Student: The target is an RNase A-like domain-containing protein from Acetobacter papayae: MQEGRTLPRADTGGYLTASGQPSSSNHEVGGYTLQRHVYLTKADIEERFTKEKHFAVSLFLSKEDAERAIHKVLVDNSDKIEDWLTHTGVGARLEIEGYISGKGAVVIESVNRQHKAARRIRVTIVSKELRGMAYYIHTVRLYQ

The starting nanobody is: EVQLVESGGGLVQAGGSLRLSCVASGITKISKVNAWYRQPPGNERDWVATIGRHRTRYADSVKGRFTVSRDNAKNTLYLQMNSLEPEDTATYYCWDQIRFIWGQGTLVTVSS

Predicted structure:
Amino acid sequence: MQEGRTLPRADTGGYLTASGQPSSSNHEVGGYTLQRHVYLTKADIEERFTKEKHFAVSLFLSKEDAERAIHKVLVDNSDKIEDWLTHTGVGARLEIEGYISGKGAVVIESVNRQHKAARRIRVTIVSKELRGMAYYIHTVRLYQ
Amino acid sequence: EVQLVESGGGLVQAGGSLRLSCVASGITKISKVNAWYRQPPGNERDWVATIGRHRTRYADSVKGRFTVSRDNAKNTLYLQMNSLEPEDTATYYCWDQIRFIWGQGTLVTVSS
Repeated sequence: MQEGRTLPRADTGGYLTASGQPSSSNHEVGGYTLQRHVYLTKADIEERFTKEKHFAVSLFLSKEDAERAIHKVLVDNSDKIEDWLTHTGVGARLEIEGYISGKGAVVIESVNRQHKAARRIRVTIVSKELRGMAYYIHTVRLYQ
Repeated sequence: EVQLVESGGGLVQAGGSLRLSCVASGITKISKVNAWYRQPPGNERDWVATIGRHRTRYADSVKGRFTVSRDNAKNTLYLQMNSLEPEDTATYYCWDQIRFIWGQGTLVTVSS
């Protein structure tokens, strides 16, 4: 059985973070992570630099890389997440962080469009029961 | 290492009942958020039910027939299955939603 098969998404509709149900049927509801970090075109990247004024744009090289990285950070923080769920109300947010290998994700800096390996990840989760999950992935950010 | 162990599967006639159990092995307690999934022969794994911190949720196909419960004293999650139909035939899996740990599965066969 593959670990971390469920692709987390960060949107307002909530996305199932469950590793046990690899379902593409959730893409419409929770496509934010894939749209903003996996399926970026060259034009999308330039728009972030020119219109949204980002200092850097980060992305995973594949859906599988995103799933692996997000799964790892969730597992590594499982005690913290469980404790948080026990003491928190609906709609509360938790930020968790971790390290990744640097082979499956990049940060593109606005200066000269330099590509750097992404070695750190931050995931924001929201306490809300949706599609059988007690929380969903709201935001994923990658760093050097 | 933590493992989840399902039991209680077997062969049952349509209209019958079974109770599945899921026990965490090792030193870790059953998570406060657990789910049951099932995989019918030749098909993908489907969500059945989740017991969470605030409420229990069920797939439409089992609502009113299946009940999830937890016995904290026994560190056990249960799935009570009533009014079983042949379409309920599947391997049933317990899942720790917090730690992403799957059980090995227990086979339920419902005959006409």

Tutor: Every structure and binding outcome here is a prediction from a modelled interface, not a measurement.

Student: Numbering each chain sequentially, if I introduce R99H into the nanobody, does binding go down?

Tutor: Yes, it is predicted to drop. Arg99 in CDR3 forms salt bridges with the target's Asp79 and Glu82. Histidine, shorter and mostly neutral, only grazes Ser78 and Glu82, so the lost charge pairing probably explains it. The starting design remains our template.

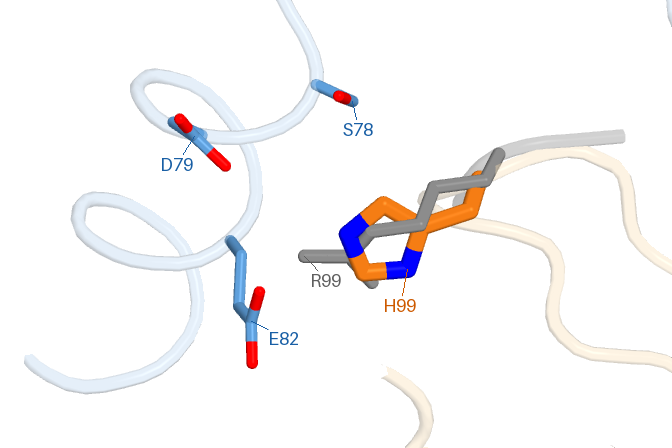
R99H, with the old side chain gray, the new one orange, and target residues Ser78, Asp79 and Glu82 blue. The close-ups each come from a single predicted structure, whose polar contacts are dashed; the description keeps to bonds found in a majority of the models.

Student: I'm worried Q97E might wreck binding. Should I be?

Tutor: Yes, predicted binding worsens sharply, with no reliable docked structure. Gln97 in CDR3 hydrogen-bonds to the backbone of target Gly132 and Ala134 and rests against Met133. Glutamate has a similar shape, but it likely suffers from burying a charge and losing the amide's hydrogen-bond donor.

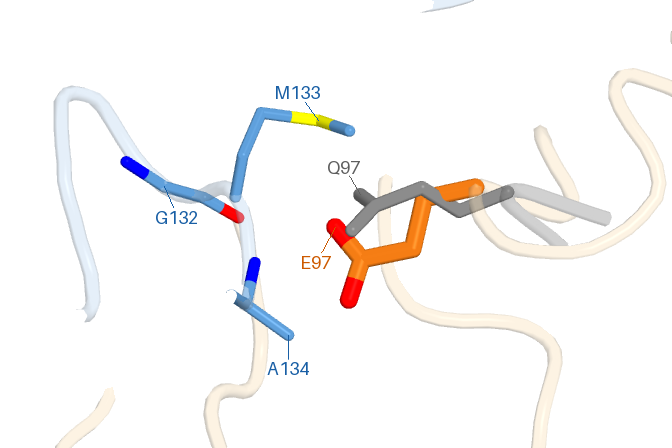
Q97E beside target Gly132, Met133 and Ala134.

Student: Is binding preserved in the R99L mutant?

Tutor: No, it is greatly reduced in the prediction, and no trustworthy pose emerges. Leucine cannot pair with the target's Asp79 and Glu82. As with histidine, removing a long, positive side chain seems costly in this template.

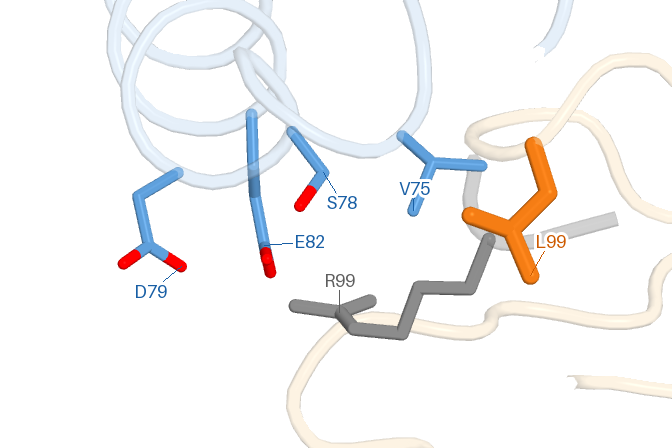
R99L beside target Val75, Ser78, Asp79 and Glu82.

Student: Is F100Y a gain or a loss?

Tutor: A predicted loss. Phe100 in CDR3 lies against the target's Ala18, His71, Leu74 and Val75. Tyrosine keeps His71 and Leu74, reaches Tyr15 and Met133, and hydrogen-bonds to Tyr135. However, the pose shifts and the binder's Arg99 loses both salt bridges. Accommodating the hydroxyl may cost more than it earns.

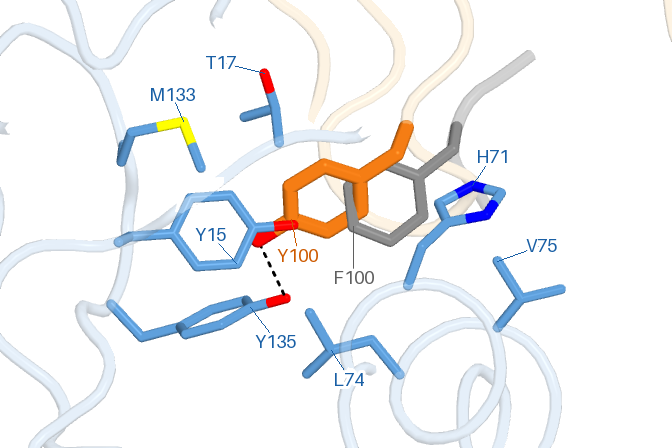
F100Y among target residues including Tyr15, His71, Leu74, Met133 and Tyr135.

Student: In the model, does F100N tighten or loosen the complex?

Tutor: It loosens it greatly, leaving no dependable pose. A small polar amide presumably cannot replace the ring against the largely nonpolar patch around target Leu74.

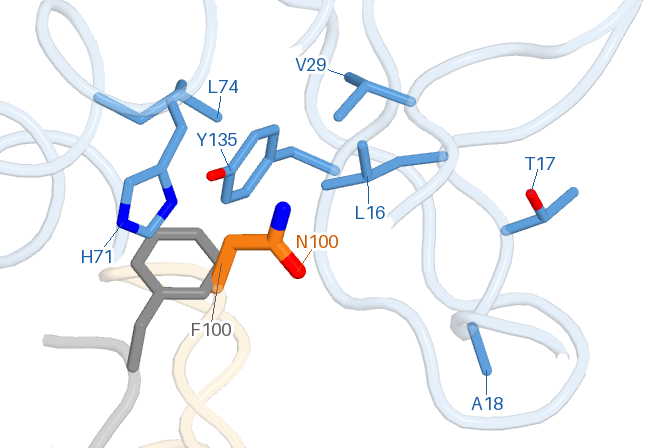
F100N near target Ala18, His71, Leu74 and Tyr135.

Student: If I introduce V33F, does binding go down?

Tutor: No, it is predicted to go up. Val33 in CDR1 touches only the target's Ala134. With a shift in pose, phenylalanine keeps that contact and reaches Glu82 and Leu85 on the helix, plausibly filling space that valine leaves empty. This mutant becomes the template.

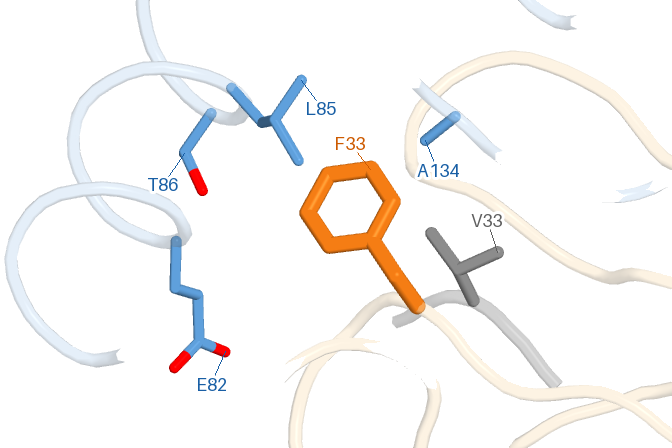
V33F beside target Glu82, Leu85, Thr86 and Ala134.

Student: Should I worry about S31D?

Tutor: Yes, predicted binding is much worse. Ser31 in CDR1 only brushes target Glu82 in this template, and aspartate makes no lasting contact. The pose moves, and the binder's Lys32 and Arg53 lose hydrogen bonds to Glu82 and Thr86, respectively. Repulsion between aspartate and Glu82 is a plausible cause.

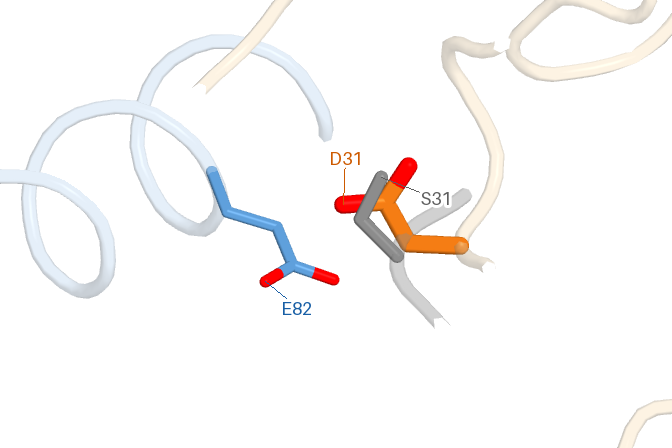
S31D near target Glu82.

Student: Is binding preserved with S31N?

Tutor: Yes, essentially preserved in the model. Asparagine skims target Glu82 as serine does, while the binder's Arg53 swaps partners and Lys32 loses its backbone bond. Since asparagine is about the size of aspartate, charge looks like aspartate's problem. The template keeps serine.

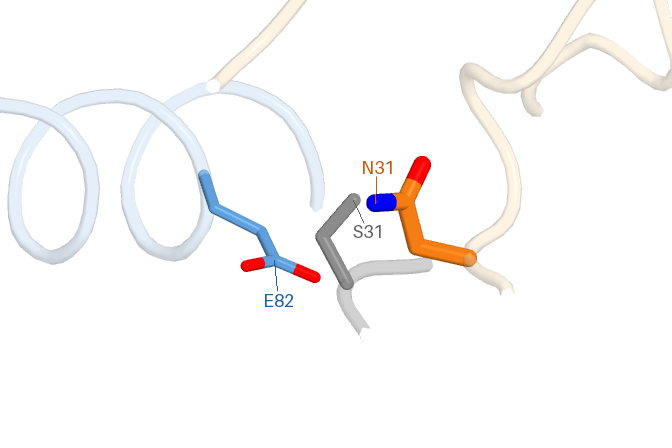
S31N near target Glu82.

Student: Is K32L a gain or a loss?

Tutor: A predicted gain. Lys32 in CDR1 hydrogen-bonds to target Glu82 through its backbone, without a salt bridge. Leucine keeps that bond and adds packing against Glu82. Elsewhere some contacts go, but the binder's Ile98 reaches Ile81 and its Tyr37 bonds to the backbone of Arg131. A snugger fit along the helix may be responsible. The template now carries K32L/V33F.

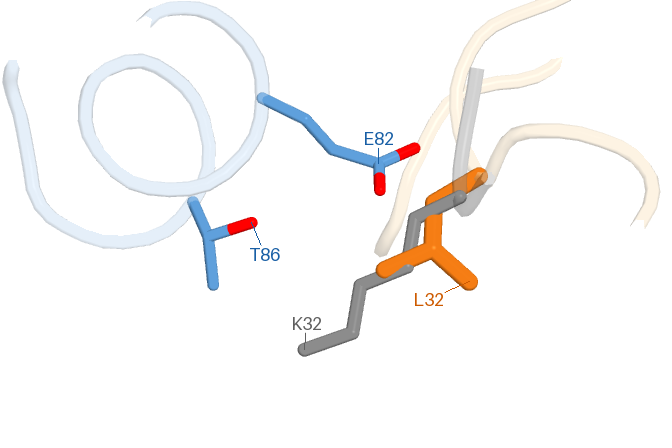
K32L beside target Glu82 and Thr86.

Student: Does F100M tighten or loosen the modelled complex?

Tutor: It loosens it. In this template, Phe100 contacts the target's Ala18, Gly20, Gln21, Leu74, Met133 and Tyr135. Methionine reaches just His71, Leu74 and Met133. It is nonpolar too, so the ring's broad, flat shape seems to matter.

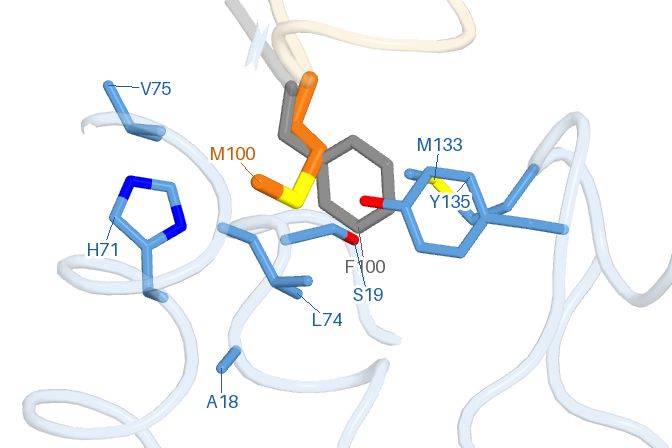
F100M among target residues including Ala18, His71, Leu74, Met133 and Tyr135.

Student: If I introduce I98V, does binding go down?

Tutor: Yes, the predicted drop is large. Ile98 in CDR3 nestles against target Ser78, Ile81 and Glu82, and its backbone hydrogen-bonds to Tyr135. Valine, one carbon smaller, loses Ile81 and that bond, while the binder's Phe100 loses Met133 and Tyr135. That carbon may help seat the whole loop.

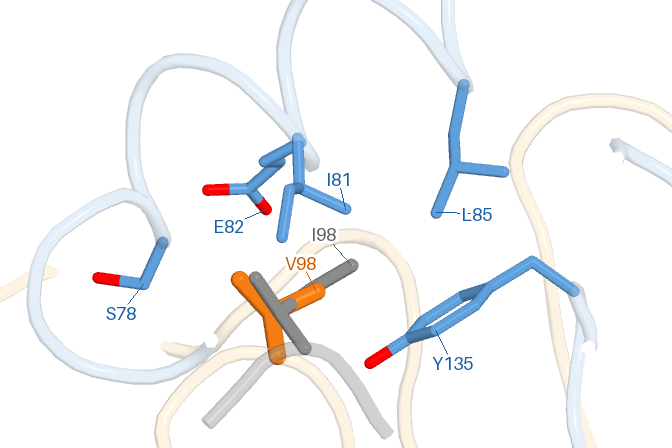
I98V beside target Ser78, Ile81, Glu82, Leu85 and Tyr135.

Student: Might R57K wreck binding?

Tutor: No, it seems to leave predicted binding alone. Arg57 in CDR2 forms a salt bridge with target Glu129, and lysine does the same, so either positive side chain appears to serve. The template keeps arginine.

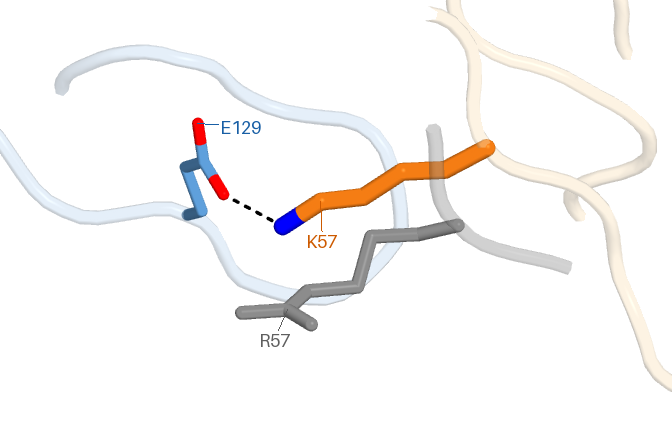
R57K beside target Glu129.

Student: Is binding preserved in the Q97A mutant?

Tutor: No, the model has it reduced. Here Gln97 hydrogen-bonds to the backbone of target Gly132 and leans on Ala134. Alanine hardly reaches Gly132, the pose shifts, and the binder's Phe33 leaves Glu82. Together with the glutamate result, this suggests the site needs both reach and a neutral amide.

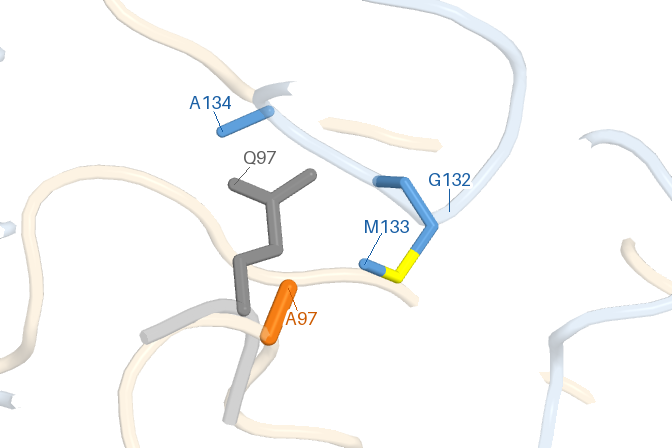
Q97A beside target Gly132, Met133 and Ala134.

Student: Is I98T a gain or a loss?

Tutor: A heavy predicted loss, with no convincing pose to inspect. Threonine is shorter than isoleucine, like valine, and also polar, so it probably cannot maintain the packing against target Ile81.

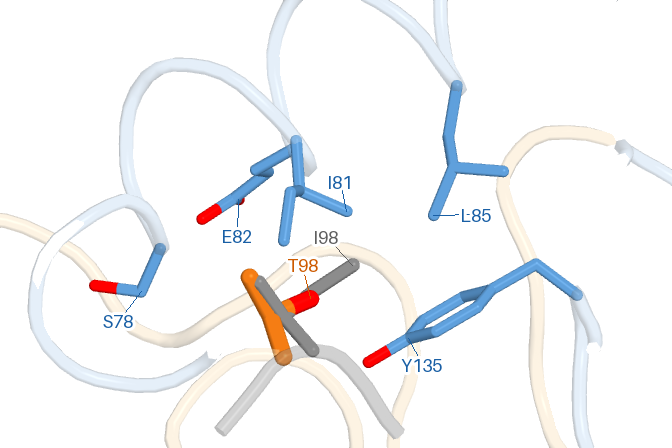
I98T beside target Ser78, Ile81, Glu82, Leu85 and Tyr135.

Student: Does R57G tighten or loosen the complex?

Tutor: It loosens the modelled complex. Glycine scarcely meets target Glu129, and the salt bridge disappears. Because lysine keeps both the bridge and the predicted binding, the charge pair likely contributes, though glycine's flexibility could also hurt.

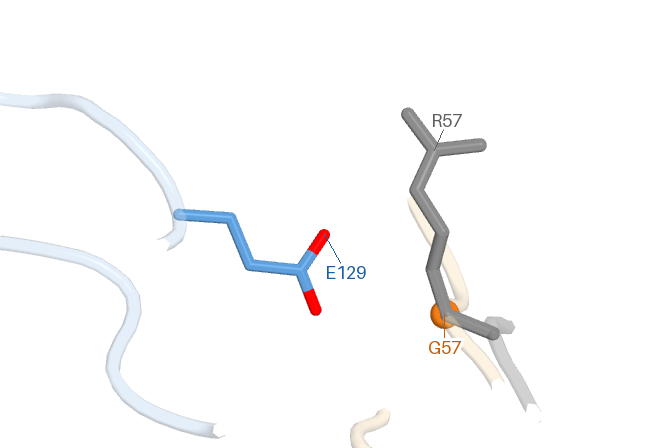
R57G near target Glu129.

Student: If I introduce L32V, does binding go down?

Tutor: Yes, steeply, in the prediction. Valine keeps the backbone bond to target Glu82 but loses leucine's packing there. The binder's Ile98 loses Ile81 and its Tyr37 loses Arg131, and Arg99 regaining its salt bridges does not compensate. Being nonpolar is apparently not enough, and leucine's longer reach may be what counts.

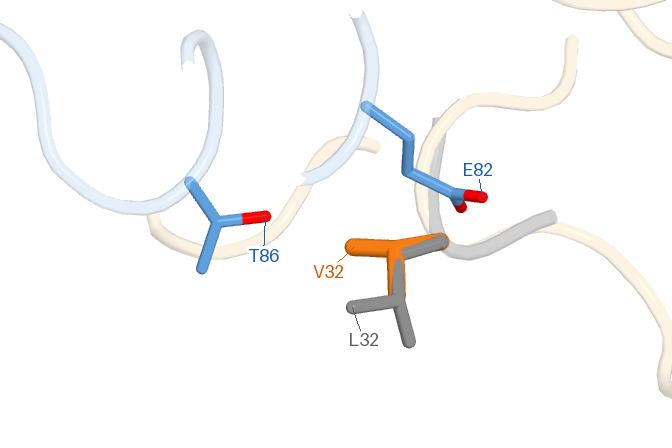
L32V beside target Glu82 and Thr86.

Student: Which design comes out best?

Tutor: The K32L/V33F mutant, predicted to bind far better than the start, although its modelled interface is only moderately certain: EVQLVESGGGLVQAGGSLRLSCVASGITKISLFNAWYRQPPGNERDWVATIGRHRTRYADSVKGRFTVSRDNAKNTLYLQMNSLEPEDTATYYCWDQIRFIWGQGTLVTVSS

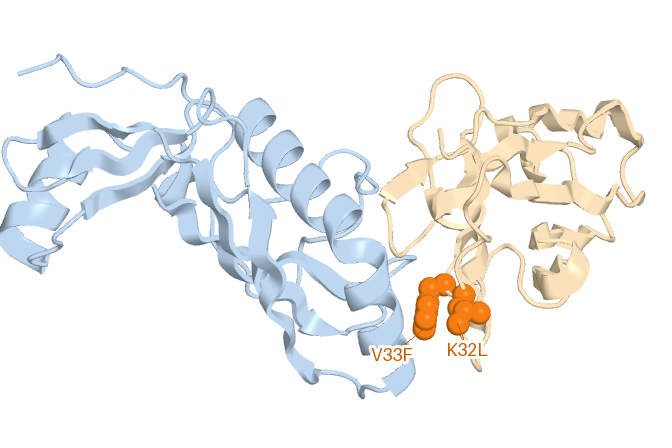
The whole final complex, with the target pale blue, the binder pale orange and the replaced side chains as orange spheres.

Student: What does this target want from a binder?

Tutor: The predictions favor close nonpolar packing along its helix: the binder's Leu32 against Glu82, Phe33 against Glu82 and Leu85, and Ile98 against Ser78, Ile81 and Glu82. The binder's Phe100 suits the patch formed by Ala18, Leu74, Met133 and Tyr135. Framework residues Tyr37, Trp47 and Trp102 also contact the target's loops, but no replacement tests them.

Among the binder's polar positions, the predictions favor glutamine at 97 for the backbone of target Gly132, and arginine or lysine at 57 for Glu129. Arginine beats histidine and leucine at 99 in the starting design, though its salt bridges are absent from the final model, so its role is less certain.

They disfavor negative charge at binder positions 31 and 97, valine at 32, shorter side chains at 98, stripping the side chain at 57 or 97, and tyrosine, methionine or asparagine at 100.